# A nanobody against a bacterial Dabb family protein

A tyrosine on a helix was the landmark of this site, and the starting nanobody gathered several side chains around it. The target was a bacterial Dabb family protein, possibly a single domain of it. All the structures and binding effects described here came from computer prediction, and none from the laboratory.

Target sequence: MIQHIVLFRVKDGTPRELQQKACDRLEGLAGKIPGVRSLKAGLDIGVSGNFDFGLVAELDDQAALDRFSTDAGHLDVAYWILEFREEIAILDIAR

Starting nanobody: QVQLVESGGGLVQAGGSLRLSCAASGSVSDVLNIGWYRQAPGKQRELVAAIRLGRNPTYADSVKGRFTISRDNAKNTVYLQMNSLKPGDTAVYYCNLDSRRSGVYKAYWGQGTQVTVSS

Here is the predicted structure of the unmutated complex.
């Protein structure tokens, strides 16, 4: 099993409503991609210096990670988030 | 630092073609995504075409079959071939690149190139 963790930093002035919509759209991918067991996303609680929102996905294996990273539905969301995010950090943990 | 410079825009009649180029310079490494977005006056910026490294391109429904994104790895350049242009394709076109810097992926944007399609 792989835990896939992504942290997002957005452009200054990006509304929290837009960031919440991003979390909702990311969570909407759960159950639609084979081998993605769960996907949770949420806003940072507002700690200065932290990233702005993030996700944790539980994936069966490397093949599931590859399917997730190239899934058309996921890419639609990812390319949309690119309109307002500046950086992402990615960590994949083997379990 | 990464700089992106778009070129190839201009005025063209409906039904015509243009080829946009995006040259990347500076410290470009570990590219995750490359793409073209556009913004018409009074509209939100929207995706036109994108490539996640090693995968088939994604296209907006409005341009499928008419536009083709491609990459020349040797020249650090990405292209957008635009055929069968319509007045509705009039917009500023922006190149986007998502590249790894200091352990994170950072989105870079060009300054844009104007495409105007006359009826």
């Amino acid at each position: 099993m792989i835990q896939h963790i992504v942290l997002f930093r957005v452009k200054d002035g990006t509304p929290r409503e837009l960031q919440q919509k991003a979390c909702d759209r990311l969570e909407g991918l759960a159950g639609k991609i084979p081998g993605v067991r769960s996907l949770k996303a949420g806003l940072d609680i507002g700690v200065s210096g932290n990233f702005d929102f993030g996700l944790v996905a539980e994936l069966d294996d490397q093949a599931a990670l590859d399917r997730f990273s190239t899934d058309a539905g996921h890419l639609d969301v990812a390319y949309w988030i690119l309109e307002f995010r500046e950086e992402i950090a990615i960590l994949d943990i083997a379990r | 630092q990464v700089q992106l410079v778009e070129s190839g825009g201009g005025l063209v009649q409906a039904g015509g073609s243009l080829r946009l180029s995006c040259a990347a310079s500076g410290s470009v490494s570990d590219v995750l995504n490359i793409g073209w977005y556009r913004q018409a006056p009074g509209k939100q910026r929207e995706l036109v075409a994108a490539i996640r490294l090693g995968r088939n391109p994604t296209y907006a429904d409005s341009v499928k079959g008419r536009f083709t994104i491609s990459r020349d790895n040797a020249k650090n350049t990405v292209y957008l071939q635009m055929n069968s242009l319509k007045p509705g394709d009039t917009a500023v076109y922006y190149c986007n690149l998502d590249s790894r810097r200091s352990g994170v992926y950072k989105a870079y944007w060009g300054q844009g190139t104007q495409v105007t399609v006359s009826s």

Residues were numbered sequentially along each chain, without an antibody numbering scheme. The tyrosine was target Y79, and binder N33, L47, A50 and T58 lay against it. From the binder's CDR2 loop, R52 and R55 reached target S69, T70 and L75. In CDR3, binder D98 formed a salt bridge with target R85, while Y105 and A107 made backbone hydrogen bonds to the target strand at I88 and E86.

Each candidate carried substitutions in the binder and was compared with the current lead, initially the starting nanobody.

## Candidate 1: D98Y and R101E

D98Y with R101E was predicted to bind far worse. In CDR3, D98 had paired with target R85, whereas R101 had no stable contact. The candidate could not be placed reliably on the target. Tyrosine lacks the negative charge that complements arginine, making the loss of that pair the likelier cause.

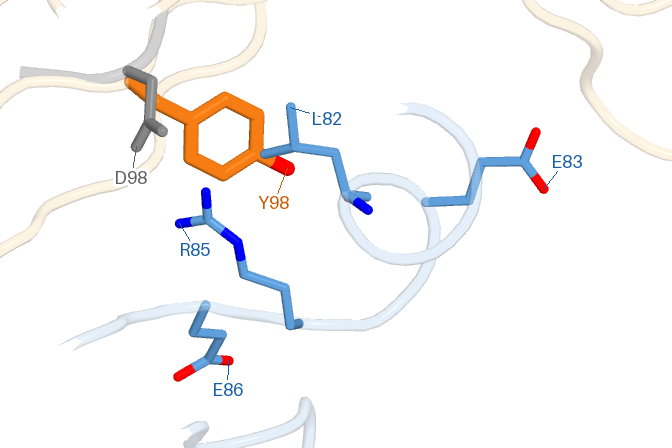
D98Y is overlaid on the earlier design's pose near target L82, E83, R85 and E86, with the old side chain gray, the new one orange and target residues blue. Only one of the repeated predictions is pictured each time, with dashes for its possible hydrogen bonds; the text goes by what most predictions agree on, which may be fewer bonds.

## Candidate 2: N33F and R55H

N33F with R55H was predicted to be harmless but no improvement, so the lead stayed. In CDR1, N33 had touched target Y79, and the larger phenylalanine spread across L75, A78, Y79 and L82. Histidine kept the arginine's contact with target T70. Binder L47 also gained a backbone hydrogen bond to target E83, yet the broader interface brought no net benefit.

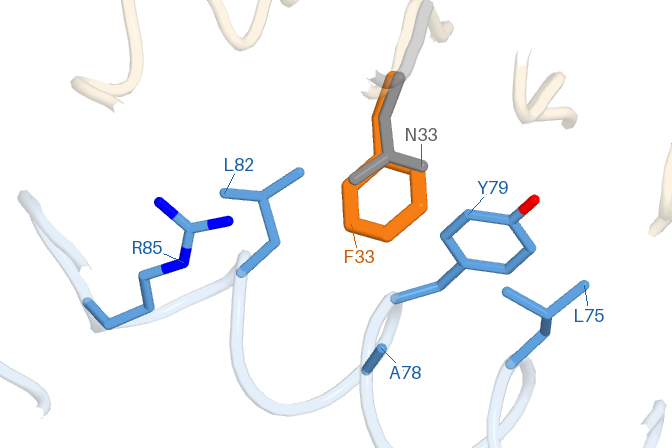
N33F is shown with target L75, A78, Y79, L82 and R85.

## Candidate 3: R55Y and K106D

R55Y with K106D was a much poorer predicted binder. R55 had rested on target T70, and K106, in CDR3, on target E87. No dependable pose emerged. Aspartate would put a negative charge beside that glutamate, so repulsion was plausible, although the tyrosine could also have contributed.

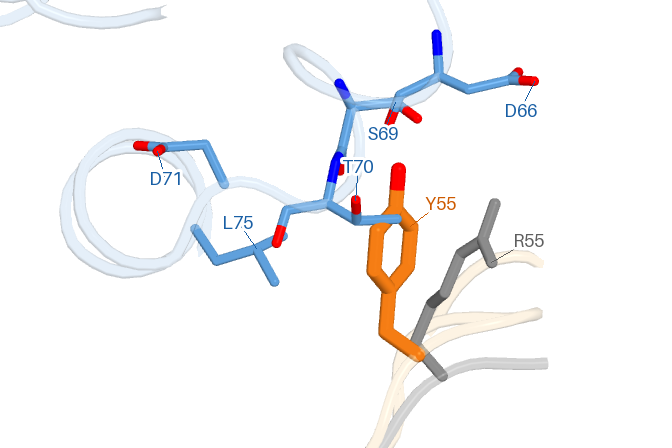
R55Y is overlaid on the earlier design's pose beside target D66, S69, T70, D71 and L75.

## Candidate 4: R101E and K106R

R101E with K106R was predicted to bind about as well as the current lead and was not kept. Position 101 remained clear of the target. Arginine at 106 preserved the lysine's packing on target E87 and added a salt bridge, a natural match of charges that made no appreciable difference here.

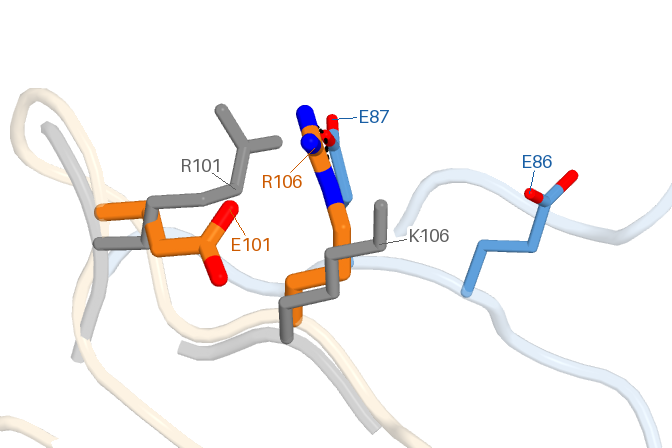
K106R and R101E are shown with target E86 and E87.

## Candidate 5: N33L and I51N

N33L with I51N was predicted to bind worse. Leucine lay against target Y79 as the asparagine had, and position 51, in CDR2, still only grazed that ring. The contacts left the decline unexplained. A polar residue at 51 may have given the loop less hydrophobic support.

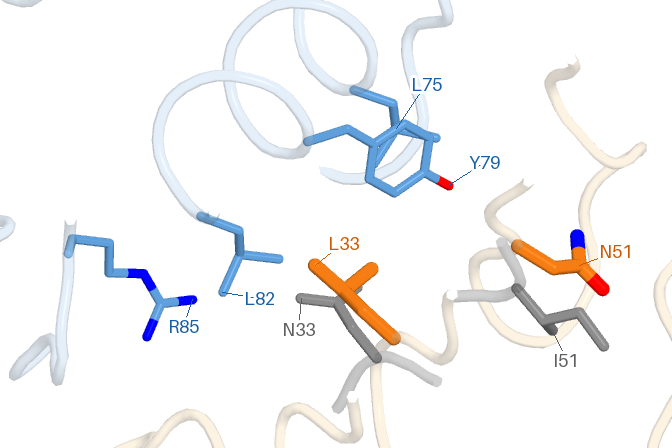
N33L and I51N are shown with target L75, Y79, L82 and R85.

## Candidate 6: A50L and D98Q

A50L with D98Q was predicted to be very harmful. The small A50 had sat against target Y79, and D98 had bridged to target R85. The new complex was too uncertain to read. Leucine might have crowded the tyrosine, and neutral glutamine could not supply the charge pair.

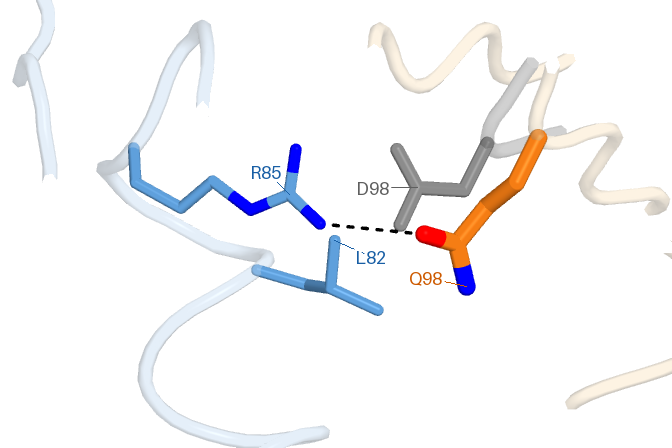
D98Q is shown with target L82 and R85.

## Candidate 7: I51V and G54N

I51V with G54N was predicted to bind better and became the current lead. Valine brushed target Y79 as lightly as isoleucine had, and position 54 made no lasting contact before or after. Direct contacts therefore did not explain the gain. The pair may have favored a suitable CDR2 shape, but neither substitution could be credited alone.

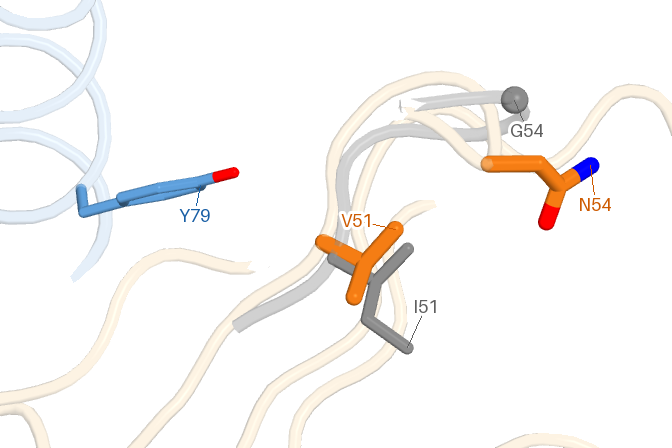
I51V and G54N are shown with target Y79.

## Candidate 8: L32T and D98Q

L32T with D98Q was far inferior by the score. In CDR1, threonine gave up the leucine's faint contact with target I88. Glutamine touched target L82 and hydrogen-bonded to R85, replacing the salt bridge. Binder G103 gained a backbone bond to target I90, but R52 lost its backbone bond to Y79 and R55 left T70. A neutral hydrogen bond seemed a poor substitute for the charge pair.

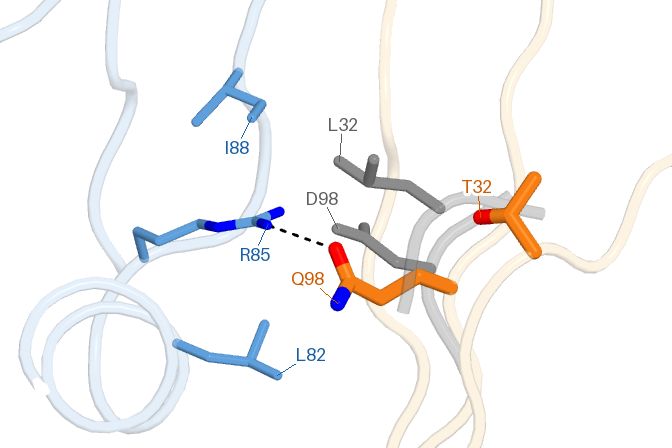
D98Q and L32T are shown with target L82, R85 and I88.

## Candidate 9: R52A and N56I

R52A with N56I was a poorer predicted binder. R52 had hydrogen-bonded to the backbone of target S69, lain against L75 and used its own backbone to bond with Y79. Alanine kept only that last interaction. Position 56, also in CDR2, stayed off the target. Losing the arginine's reach probably outweighed a regained contact between binder N33 and Y79.

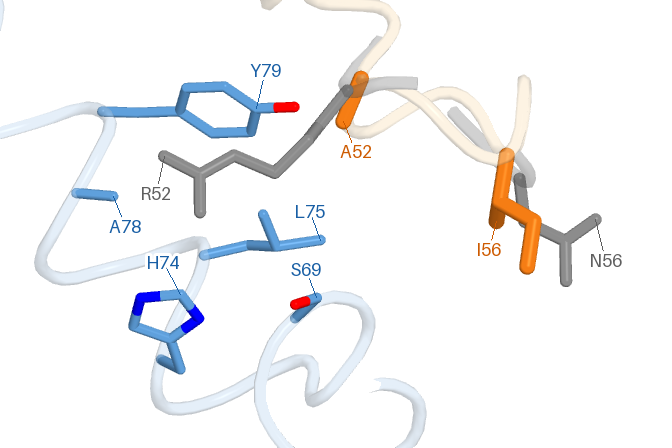
R52A and N56I are shown with target S69, H74, L75, A78 and Y79.

## Candidate 10: R52D and N96Y

R52D with N96Y was predicted to bind much worse. Aspartate kept none of the arginine's contacts, and binder R55 came away from target T70. In CDR3, tyrosine at 96 touched target L82 as asparagine had, joined now by binder Y37. A short, acidic side chain looked ill suited to covering L75 and cannot donate a hydrogen bond to a backbone carbonyl.

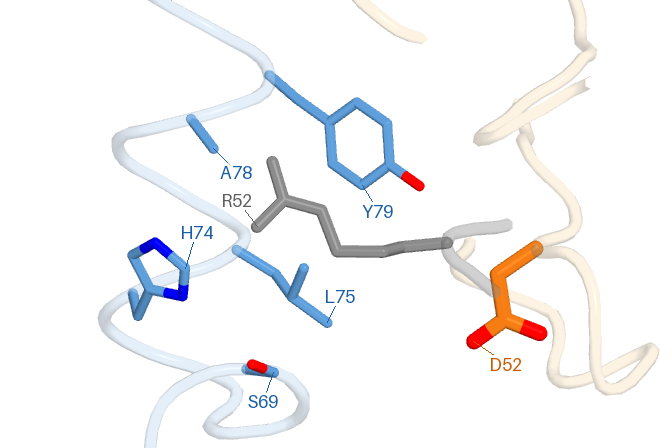
R52D is shown with target S69, H74, L75, A78 and Y79.

## Candidate 11: V51Y and D98Y

V51Y with D98Y was predicted to be strongly harmful. V51 had only skimmed target Y79, while D98 had held R85. The prediction did not settle on a trustworthy pose. A bulky ring at 51 might have distorted CDR2, but the missing charge at 98 was shared with earlier large losses.

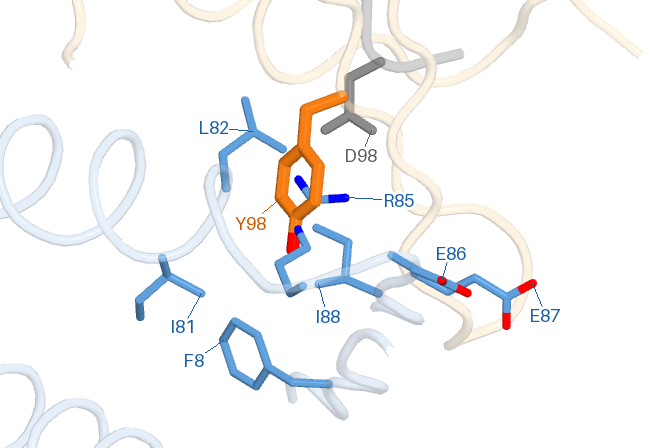
D98Y is overlaid on the earlier design's pose among target L82, R85, E86, E87 and I88.

## Candidate 12: V51I and R52A

V51I with R52A was a far poorer predicted binder. Isoleucine restored the original residue and still just grazed target Y79. Alanine again lost S69 and L75, despite binder Y37 gaining a contact with target L82. The drop exceeded that of candidate 9, perhaps because valine was useful, though the two also differed at 56.

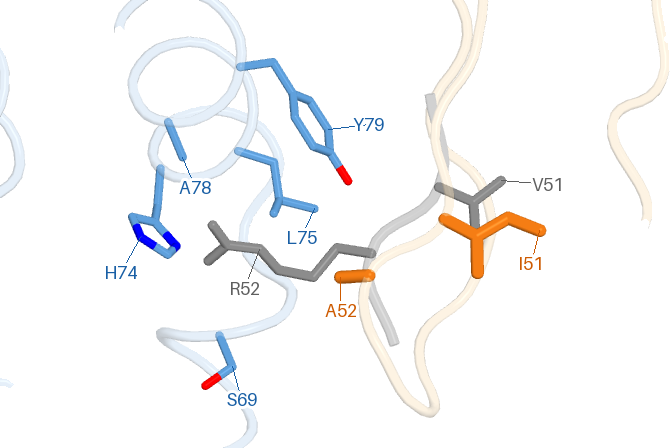
R52A and V51I are shown with target S69, H74, L75, A78 and Y79.

## Candidate 13: T58A and D98F

T58A with D98F was predicted to bind far worse. T58, in CDR2, had helped enclose target Y79, and D98 had paired with R85. No credible pose was found. Alanine offered the ring less surface, and phenylalanine offered the arginine no opposite charge, so either could have mattered.

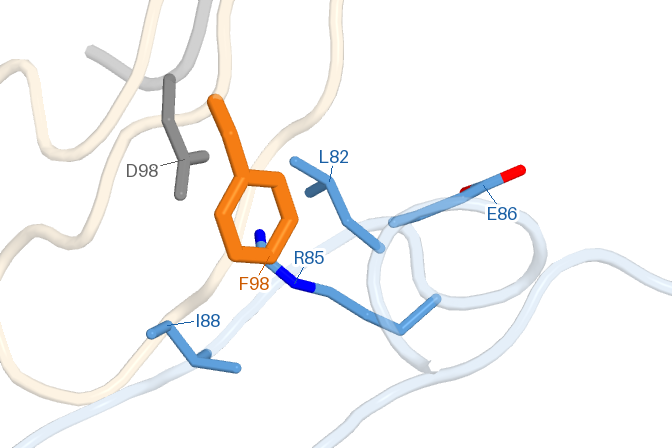
D98F is overlaid on the earlier design's pose near target L82, R85, E86 and I88.

## Candidate 14: R52T and T58N

R52T with T58N was inferior by the score. Threonine at 52 still touched target L75 and hydrogen-bonded to Y79, but no longer reached S69. Asparagine at 58 stayed against Y79, and binder L32 settled onto target I88. The bond to S69 had now vanished with every replacement of R52, suggesting that the arginine's length mattered.

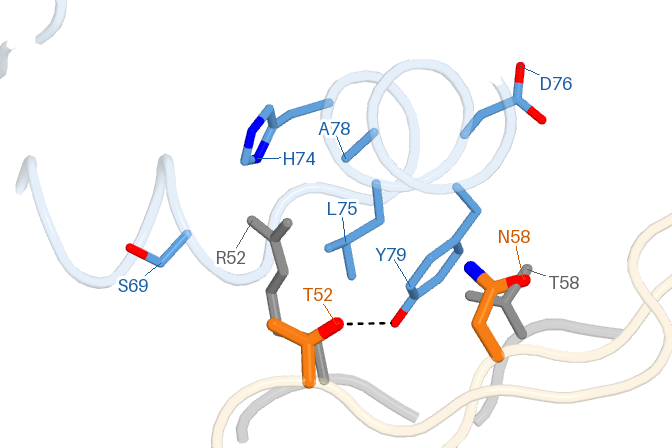
R52T and T58N are shown with target S69, L75, D76, A78 and Y79.

## Candidate 15: L32I and R55K

L32I with R55K was predicted to be very harmful. Isoleucine lost the slight contact with target I88, while lysine remained on T70. Binder N33 gained a hydrogen bond to target Y79, but R52 lost both its packing on L75 and its backbone bond to Y79. These conservative substitutions may have acted indirectly by shifting R52.

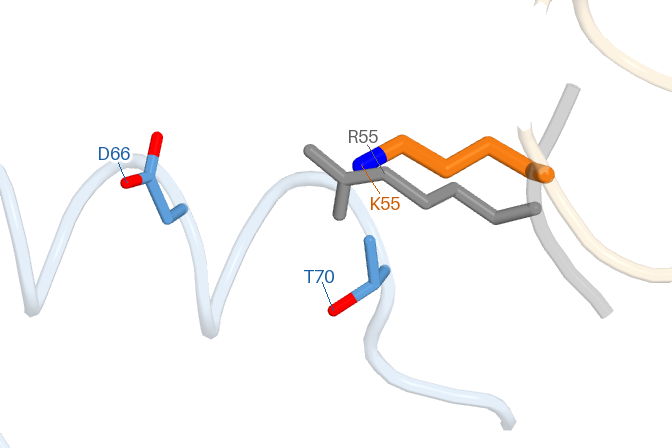
R55K is shown with target D66 and T70.

## Candidate 16: L32W and V104N

L32W with V104N was a much poorer predicted binder. Tryptophan extended the leucine's light touch on target I88 into packing on I88 and I90. In CDR3, V104 had lain on target A89, whereas asparagine turned to E87 and hydrogen-bonded there. Binder K106 lost the salt bridge it made to E87 in the current lead, and R52 lost its backbone bond to Y79. The new contacts apparently displaced more useful ones.

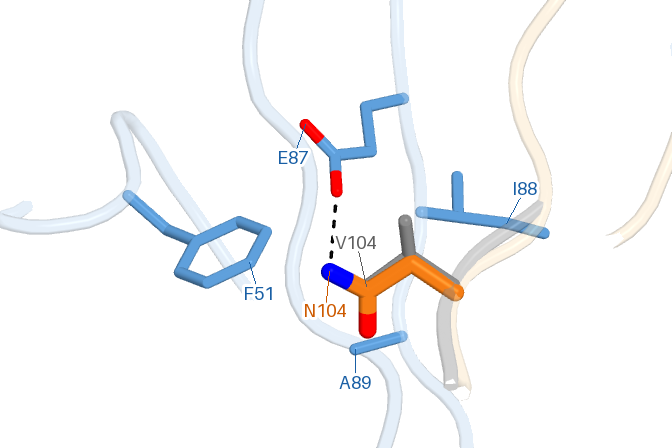
V104N is shown with target F51, E87, I88 and A89.

## Candidate 17: D98Y and K106N

D98Y with K106N was predicted to bind far worse. D98 had formed a salt bridge with target R85, and K106 another with E87. The binder's position could no longer be predicted with confidence. Both replacements were neutral, which probably deprived CDR3 of its charge match with the target.

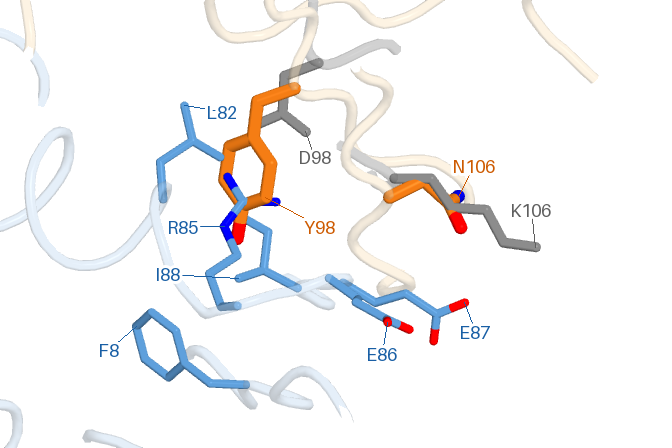
D98Y and K106N are overlaid on the earlier design's pose near target L82, R85, E86, E87 and I88.

## Candidate 18: R101E and K106R

R101E with K106R was predicted to be helpful and became the current lead. Position 101 stayed out of contact, and arginine kept the lysine's packing and salt bridge with target E87, so the contacts did not account for the gain. The same pair had made no difference in candidate 4, suggesting that its benefit depended on I51V and G54N.

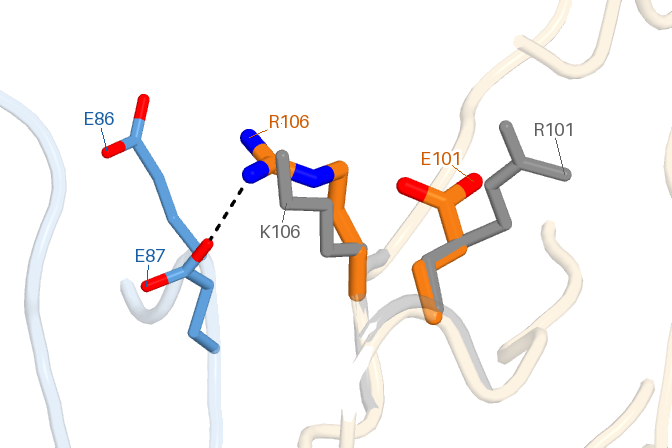
K106R and R101E are shown with target E86 and E87.

## Candidate 19: N56V and T58V

N56V with T58V was predicted to bind worse. Position 56 remained off the target, valine at 58 lay against Y79 as threonine had, and binder V104 picked up target E87. These contacts offered no clear explanation. Both substitutions removed polar groups, which may have helped to organize CDR2.

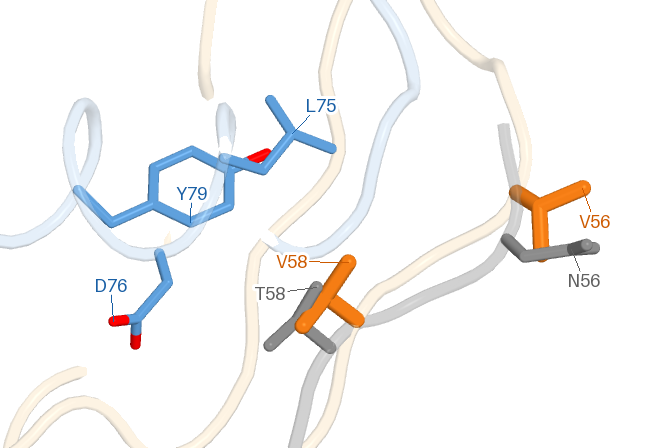
T58V and N56V are shown with target L75, D76 and Y79.

## The resulting design

Candidate 18 was the best overall, carrying I51V, G54N, R101E and K106R. It had a confidently modelled interface and was predicted to bind far better than the starting nanobody.

Final sequence: QVQLVESGGGLVQAGGSLRLSCAASGSVSDVLNIGWYRQAPGKQRELVAAVRLNRNPTYADSVKGRFTISRDNAKNTVYLQMNSLKPGDTAVYYCNLDSRESGVYRAYWGQGTQVTVSS

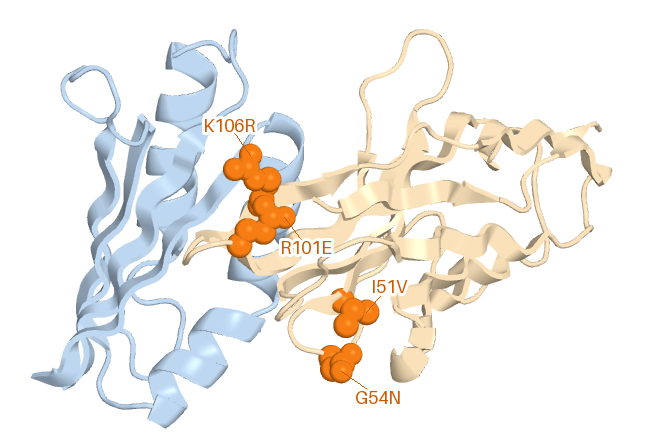
The whole final complex is shown with the target pale blue, the binder pale orange and the side chains that differ from the start as orange spheres.

## What this target wanted from a binder

The predictions favored aspartate at binder position 98, opposite target R85, and arginine at 52, long enough to cover L75 and reach the S69 backbone. Every candidate that replaced either fared worse, although each also carried a second substitution. They likewise favored a positive side chain at 106, facing target E87.

Around target Y79, the best design kept L47, a small A50 and T58 for packing, with Y37 bonding to the target backbone. Binder R55 rested on T70, and N33 and N96 on L82. Along the target strand, the hydrophobic V104 and Y105 covered A89, I88 and I90, while Y105 and A107 paired backbone to backbone.

The predictions argued against neutralizing 98, shortening 52, removing the positive charge at 106 and, less certainly, replacing L32 or T58. Extra aromatic packing did not itself improve predicted binding. The gains came from two pairs of substitutions that left the central contacts intact, V51 with N54 and then E101 with R106.